The binder in this tutorial covers a mostly helical surface on a MafI family immunity protein from Spirosomataceae. Acidic side chains are plentiful there, mixed with lysines, small polar groups, and aromatic and aliphatic residues.

The target sequence is: MLQMIMNSLDTDIFDLIFKCSSLGLPEKDSNDARSYLENNERGLAFDTLLTQIYEYDILIDGDIYRQIEAIARELSINAEDYAFITKLIRPNTY

The starting design, an 86-residue minibinder, is: SEEEEEEKEKRKAKVALKRLIALARRIGNEYPGFDEDEIYDSLDDEEAEEALDALKDAPFEDMDEILKKYDERVRERLLEYLRERR

The predicted pose of the binder on its target:
Amino acid sequence: MLQMIMNSLDTDIFDLIFKCSSLGLPEKDSNDARSYLENNERGLAFDTLLTQIYEYDILIDGDIYRQIEAIARELSINAEDYAFITKLIRPNTY
Amino acid sequence: SEEEEEEKEKRKAKVALKRLIALARRIGNEYPGFDEDEIYDSLDDEEAEEALDALKDAPFEDMDEILKKYDERVRERLLEYLRERR
């Protein structure tokens, strides 16, 4: 079943979707992002995730933010286009 | 804040436009020169919020009414592509 998902970028985006869902992103948004990714719309899946975690003020940790940075780099998305999510980053506590 | 809510609505409207453009590409048509940021910049936040809400659940046959608030050239190209998928 997962044979069609052999690209590490796709795996990373699926993992980000899972993490966002675990943090409280509504099931509809997670299902939408996953559907876009399954249909080769990586950019749309990523944009949906960022827009919706911002919509619901879902706080993220530094590891998730670094994952977002890495995915954005793979998708050639400028930092200024996702900088708005930096407001969601929890302060680190060791 | 009111500024944060306006920014959220703008970002949702941009995603809705990106979704429509992606749907048009899937039906085998090309829309040369489409720029979702340029399209969105032609809207005010009130229109973006209304369009986003209407687009999220609309059947394809109703998208003509929703898209008439956007640039006519973009609307016609997207509607033609979406109708052929209906």

Each variant is made from the best design so far, called the reference, and compared with it. All structures and binding effects here are computed, and only experiments could confirm them.

The starting design has no reliably modelled position on the target, so its residues have no contacts we can trust. What happens when p.Arg25Asn puts a short, neutral amide in place of a long, positive side chain in the binder's first helix? The predicted effect is neutral, and the reference stays. The binder's position remains uncertain, so contacts offer no explanation.

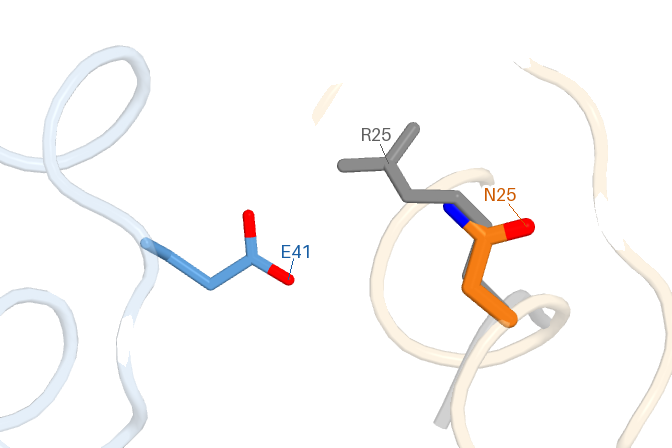
Binder replacement p.Arg25Asn with target Glu41, showing the old side chain in gray, the new one in orange and the target residue in blue. Throughout, dashed lines are the polar contacts of just the one model drawn; the text counts only contacts that most of the models share.

Binder Lys18 lies in the same helix, also without established partners. How does a large aromatic ring fare there, in p.Lys18Trp? It is predicted to diminish binding. Tryptophan can bury a broad surface, but no dependable arrangement emerges to show what it does here.

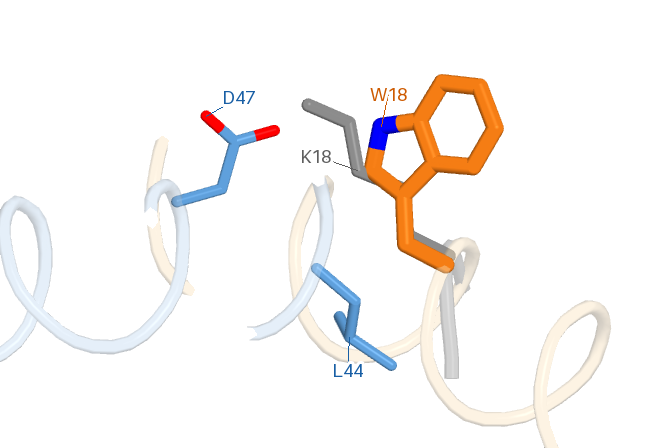
Binder replacement p.Lys18Trp with target Leu44 and Asp47.

Next door, what if p.Arg19Leu trades the binder's charged arginine for a compact hydrocarbon? The predicted effect is negative, and the docking is still unresolved. Losing a positive charge may be costly against an acidic surface, though that is only an inference.

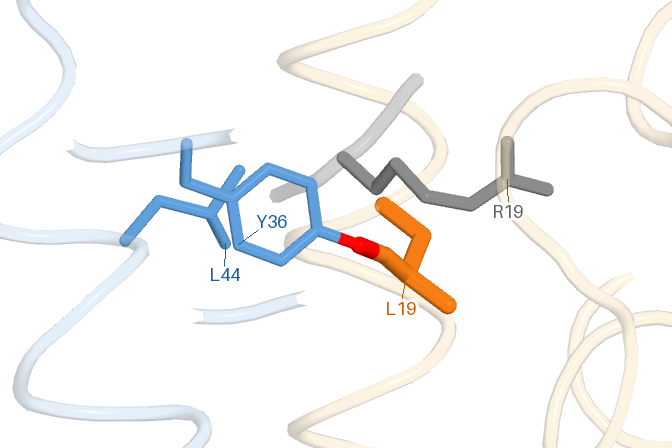
Binder replacement p.Arg19Leu with target Tyr36 and Leu44.

Tyrosine combines a ring with a hydroxyl that can form hydrogen bonds. What does it do in place of the binder's lysine, in p.Lys18Tyr? This variant is predicted to destabilize the complex. As with tryptophan, the model cannot place the binder securely.

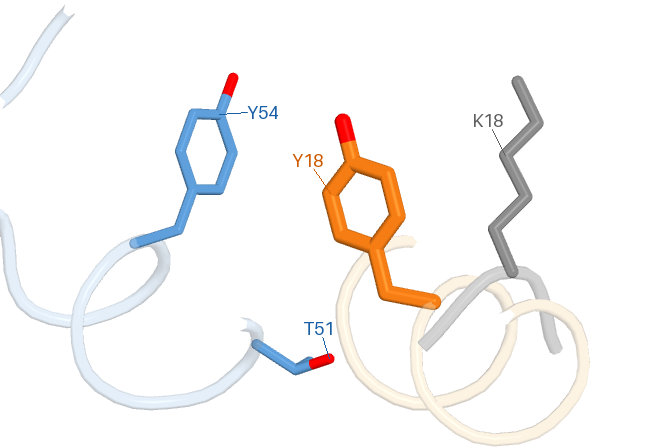
Binder replacement p.Lys18Tyr with target Thr51 and Tyr54, the old binder overlaid on the new pose.

What about reversing a charge near the beginning of the first helix, with p.Glu7Arg? Predicted binding diminishes, and no trustworthy interface appears. Evidently, adding positive charge to a binder does not automatically suit an acidic target.

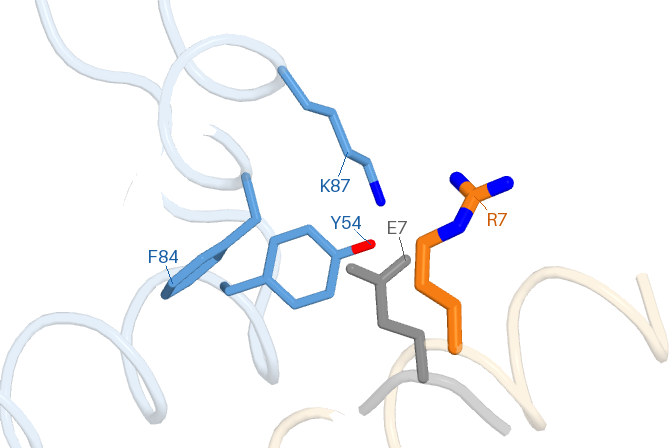
Binder replacement p.Glu7Arg with target Tyr54, Phe84 and Lys87.

Farther along that helix, how does the design respond when p.Ala22His and p.Arg26Trp introduce two rings together? The pair has a negative predicted effect. With the placement still in doubt and neither replacement tested alone, the loss cannot be assigned to either.

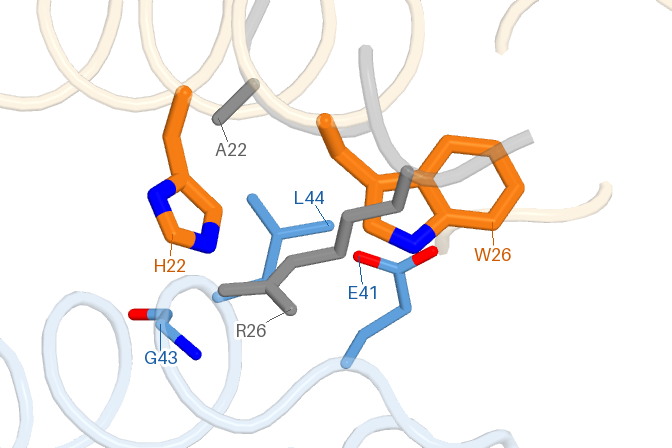
Binder replacements p.Ala22His and p.Arg26Trp with target Glu41, Gly43 and Leu44, the old binder overlaid on the new pose.

Histidine is smaller than tyrosine or tryptophan and usually mostly uncharged. What follows from p.Lys18His in the binder? This ring, too, is predicted to diminish binding. The orientation stays unsettled, but shrinking the ring is apparently no remedy.

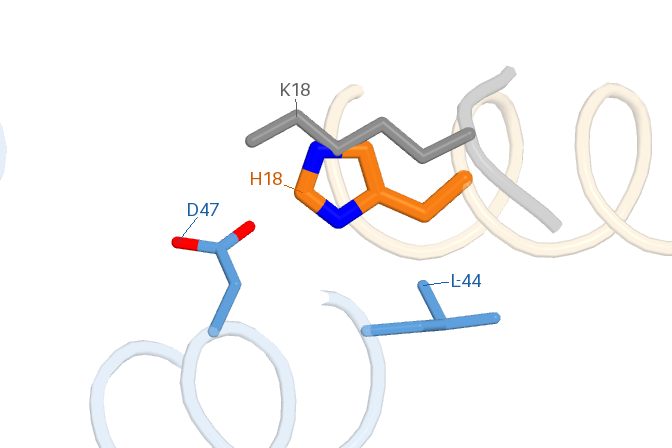
Binder replacement p.Lys18His with target Leu44 and Asp47.

Suppose a charge in the first helix is kept and only its shape changes: how does p.Lys8Arg fare? The predicted effect is negative. Arginine spreads its charge over a broad, flat group where lysine has a small amine, but without a credible complex we cannot say why that matters.

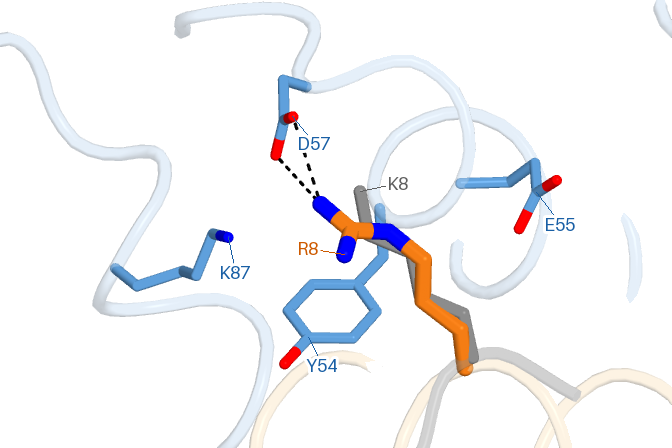
Binder replacement p.Lys8Arg with target Tyr54, Glu55, Asp57 and Lys87.

What if the charge reversal p.Glu7Arg is combined with p.Lys18Ile, which swaps the binder's lysine for a branched hydrocarbon? Together they are predicted to destabilize the complex, so the starting design remains the reference. The geometry is again uncertain, and since p.Glu7Arg is unfavorable alone, isoleucine cannot be singled out.

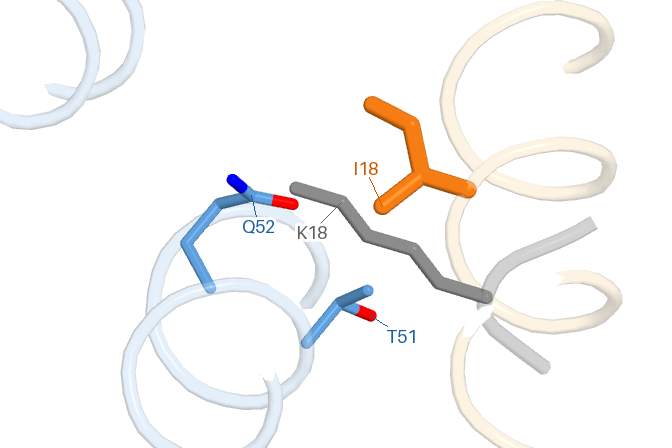
Binder replacement p.Lys18Ile with target Thr51 and Gln52, the old binder overlaid on the new pose.

Binder Val15 sits midway along the first helix, likewise without assignable contacts. What does one extra carbon do, in p.Val15Leu? It is predicted to boost binding, and this variant becomes the reference. The binder now takes a well-defined position, with Leu15 resting against target Asp47, Thr48 and Thr51. Leucine reaches farther than valine and favors helices more, so it probably fits better against the threonine methyl groups while steadying its own helix.

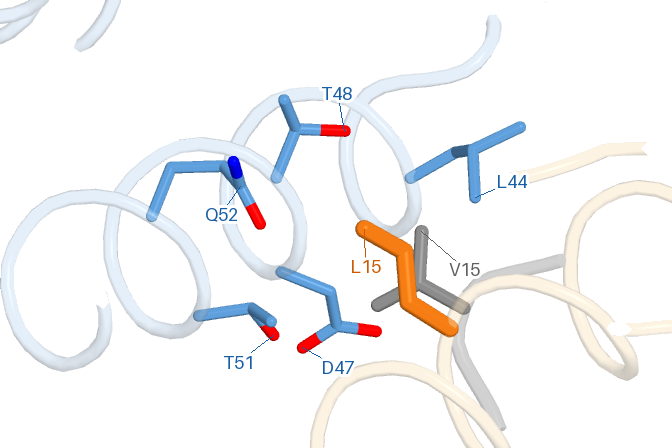
Binder replacement p.Val15Leu with target Leu44, Asp47, Thr48, Thr51 and Gln52.

While binder Leu15 touches that patch, Asp37 in the binder's second helix has no consistent target partner. What comes of making p.Leu15Pro and p.Asp37Asn together? The predicted effect is strongly negative, and the binder loses its defined position. Proline is the likelier cause, since it removes the leucine side chain and lacks the backbone hydrogen a helix needs, but this variant does not separate the two replacements.

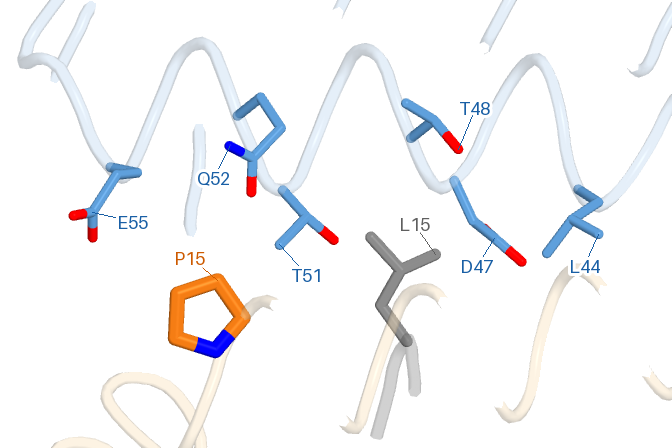
Binder replacement p.Leu15Pro with target Leu44, Asp47, Thr48, Thr51, Gln52 and Glu55, the variant overlaid on the earlier pose.

One helical turn from Leu15, binder Arg11 lies against the rings of target Tyr54 and Phe84. How does the neutral amide of p.Arg11Gln compare? Predicted binding is about the same, and the reference is kept. Gln11 retains only the Phe84 contact. Elsewhere, binder Lys12 gains a contact with target Thr51, while binder Glu4 loses its salt bridge to target Lys87. These shifts may offset one another, and a positive charge at position 11 seems dispensable.

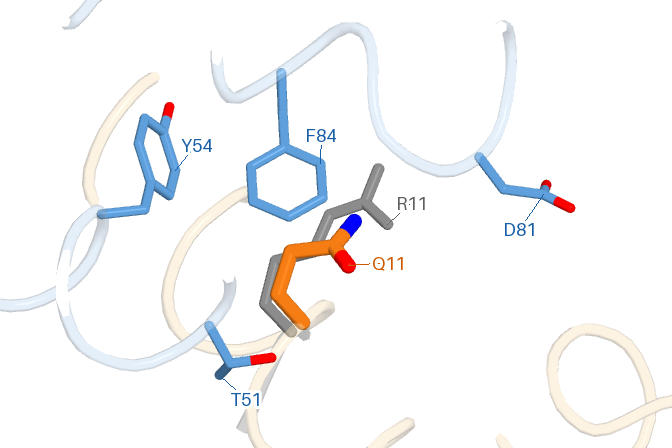
Binder replacement p.Arg11Gln with target Thr51, Tyr54, Asp81 and Phe84.

In the binder's fourth helix, Phe60 leans on target Ser35 and Tyr36. What happens when p.Phe60Leu exchanges its ring for a smaller hydrocarbon? The predicted stability of the complex is essentially unchanged, so phenylalanine stays. Leu60 makes no lasting contact with the target, which suggests that the ring's contacts contribute little.

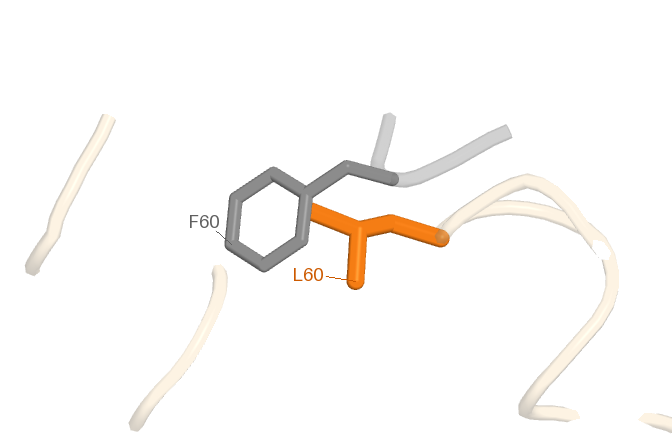
Binder replacement p.Phe60Leu, the old binder overlaid on the new pose, with no target residue near enough to draw.

Back in the first helix, binder Lys12 lies alongside target Glu55 and forms a salt bridge with it. What is the effect of p.Lys12His? It is predicted to diminish binding. Yet His12 touches target Thr51 and Glu55 and forms hydrogen bonds to Gln52 and Glu55. The lost charge pair is probably worth more than these additions, a reminder that more contacts need not make a better interface.

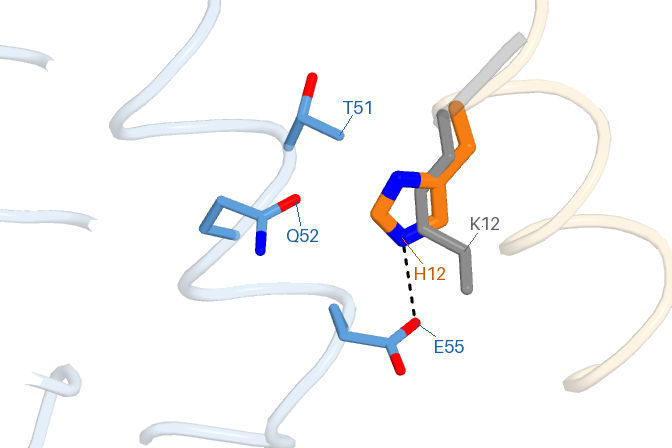
Binder replacement p.Lys12His with target Thr51, Gln52 and Glu55.

Where binder Arg11 meets target Tyr54 and Phe84, what does the short acidic side chain of p.Arg11Asp do? It is predicted to destabilize the complex severely, and the binder can no longer be placed reliably. Because glutamine is tolerated, losing the positive charge is unlikely to be the whole reason. Aspartate may be too short to cover the rings, may be repelled by target acids such as Asp81, and is a poorer helix former.

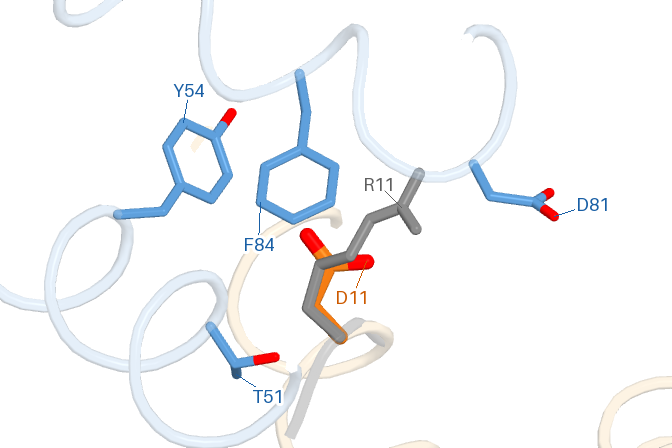
Binder replacement p.Arg11Asp with target Thr51, Tyr54, Asp81 and Phe84.

Neither Glu9 in the binder's first helix nor Val74 in its fifth touches the target consistently. What results when p.Glu9Arg reverses a charge and p.Val74Thr introduces a hydroxyl? The predicted effect is strongly positive, and both join Leu15 in the new reference.

Neither new residue makes a persistent target contact, but the interface shifts elsewhere. Binder Glu47 now rests against target Tyr36 and forms a hydrogen bond with it, binder Glu50 forms a salt bridge with target Lys28, and binder Phe60 leaves Tyr36. The replacements may alter how the binder's helices sit, bringing the third into play. The contacts do not reveal how, and neither replacement can take the credit alone.

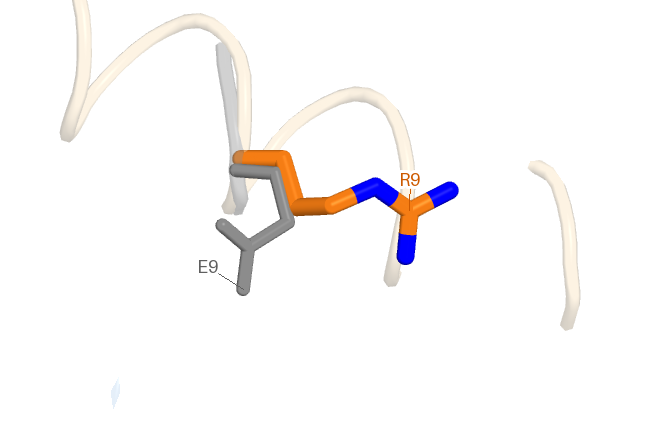
Binder replacement p.Glu9Arg, with no target residue near enough to draw.

In this reference, binder Leu15 still meets target Asp47, Thr48 and Thr51, while binder Thr74 has no regular target partner. What if both return to valine, through p.Leu15Val and p.Thr74Val? The variant is predicted to diminish binding greatly and is not kept. Its position on the target becomes uncertain, which fits the earlier benefit of leucine, although position 74 may also contribute. What remains is the starting design plus Arg9, so that arginine alone is not enough to define the complex.

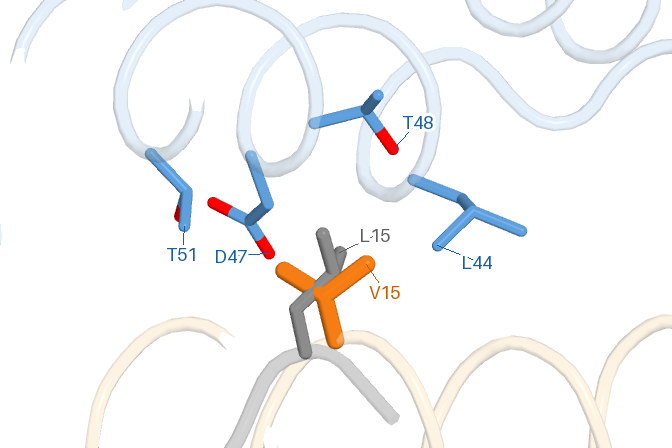
Binder replacement p.Leu15Val with target Leu44, Asp47, Thr48 and Thr51.

The best design overall carries p.Glu9Arg, p.Val15Leu and p.Val74Thr. It is predicted to bind far better than the starting design, and its interface is modelled with confidence.

Its sequence is: SEEEEEEKRKRKAKLALKRLIALARRIGNEYPGFDEDEIYDSLDDEEAEEALDALKDAPFEDMDEILKKYDERTRERLLEYLRERR

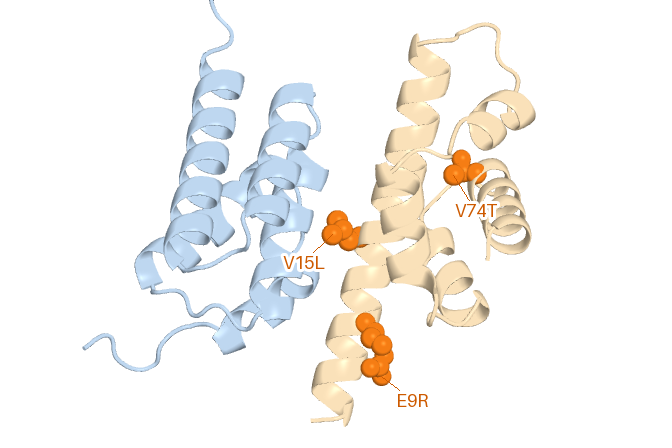
The whole final complex, with the target in pale blue, the binder in pale orange and the side chains that differ from the start as orange spheres.

What, then, does this target want from a binder? The predictions favor a helix with a hydrophobic residue amid long, charged side chains. At binder position 15, leucine is preferred to valine, and it covers target Asp47, Thr48 and Thr51. Around it, binder Lys8, Lys12, Lys18 and Arg19 form salt bridges with target Asp57, Glu55, Asp47 and Asp32, respectively. Binder Lys8 also forms a hydrogen bond to the backbone of target Glu55, and binder Arg19 forms one to target Tyr36. These pairings may explain the early losses at positions 8, 18 and 19, although those variants have no reliable structures.

The target's aromatic patch appears to suit side chains long enough to lie against it. Binder Glu7 meets target Tyr54, and either arginine or glutamine at binder position 11 reaches target Phe84. Other binder glutamates complete the modelled interface, with Glu4 paired to target Lys87, Glu47 to Tyr36 and Glu50 to Lys28. Binder Arg9 and Thr74 are best kept together, as their predicted benefit seems indirect.

The predictions argue against aspartate at binder position 11, arginine at 7 or 8, giving up the positive charges at 12, 18 or 19, and, most likely, proline in the middle of the contact helix.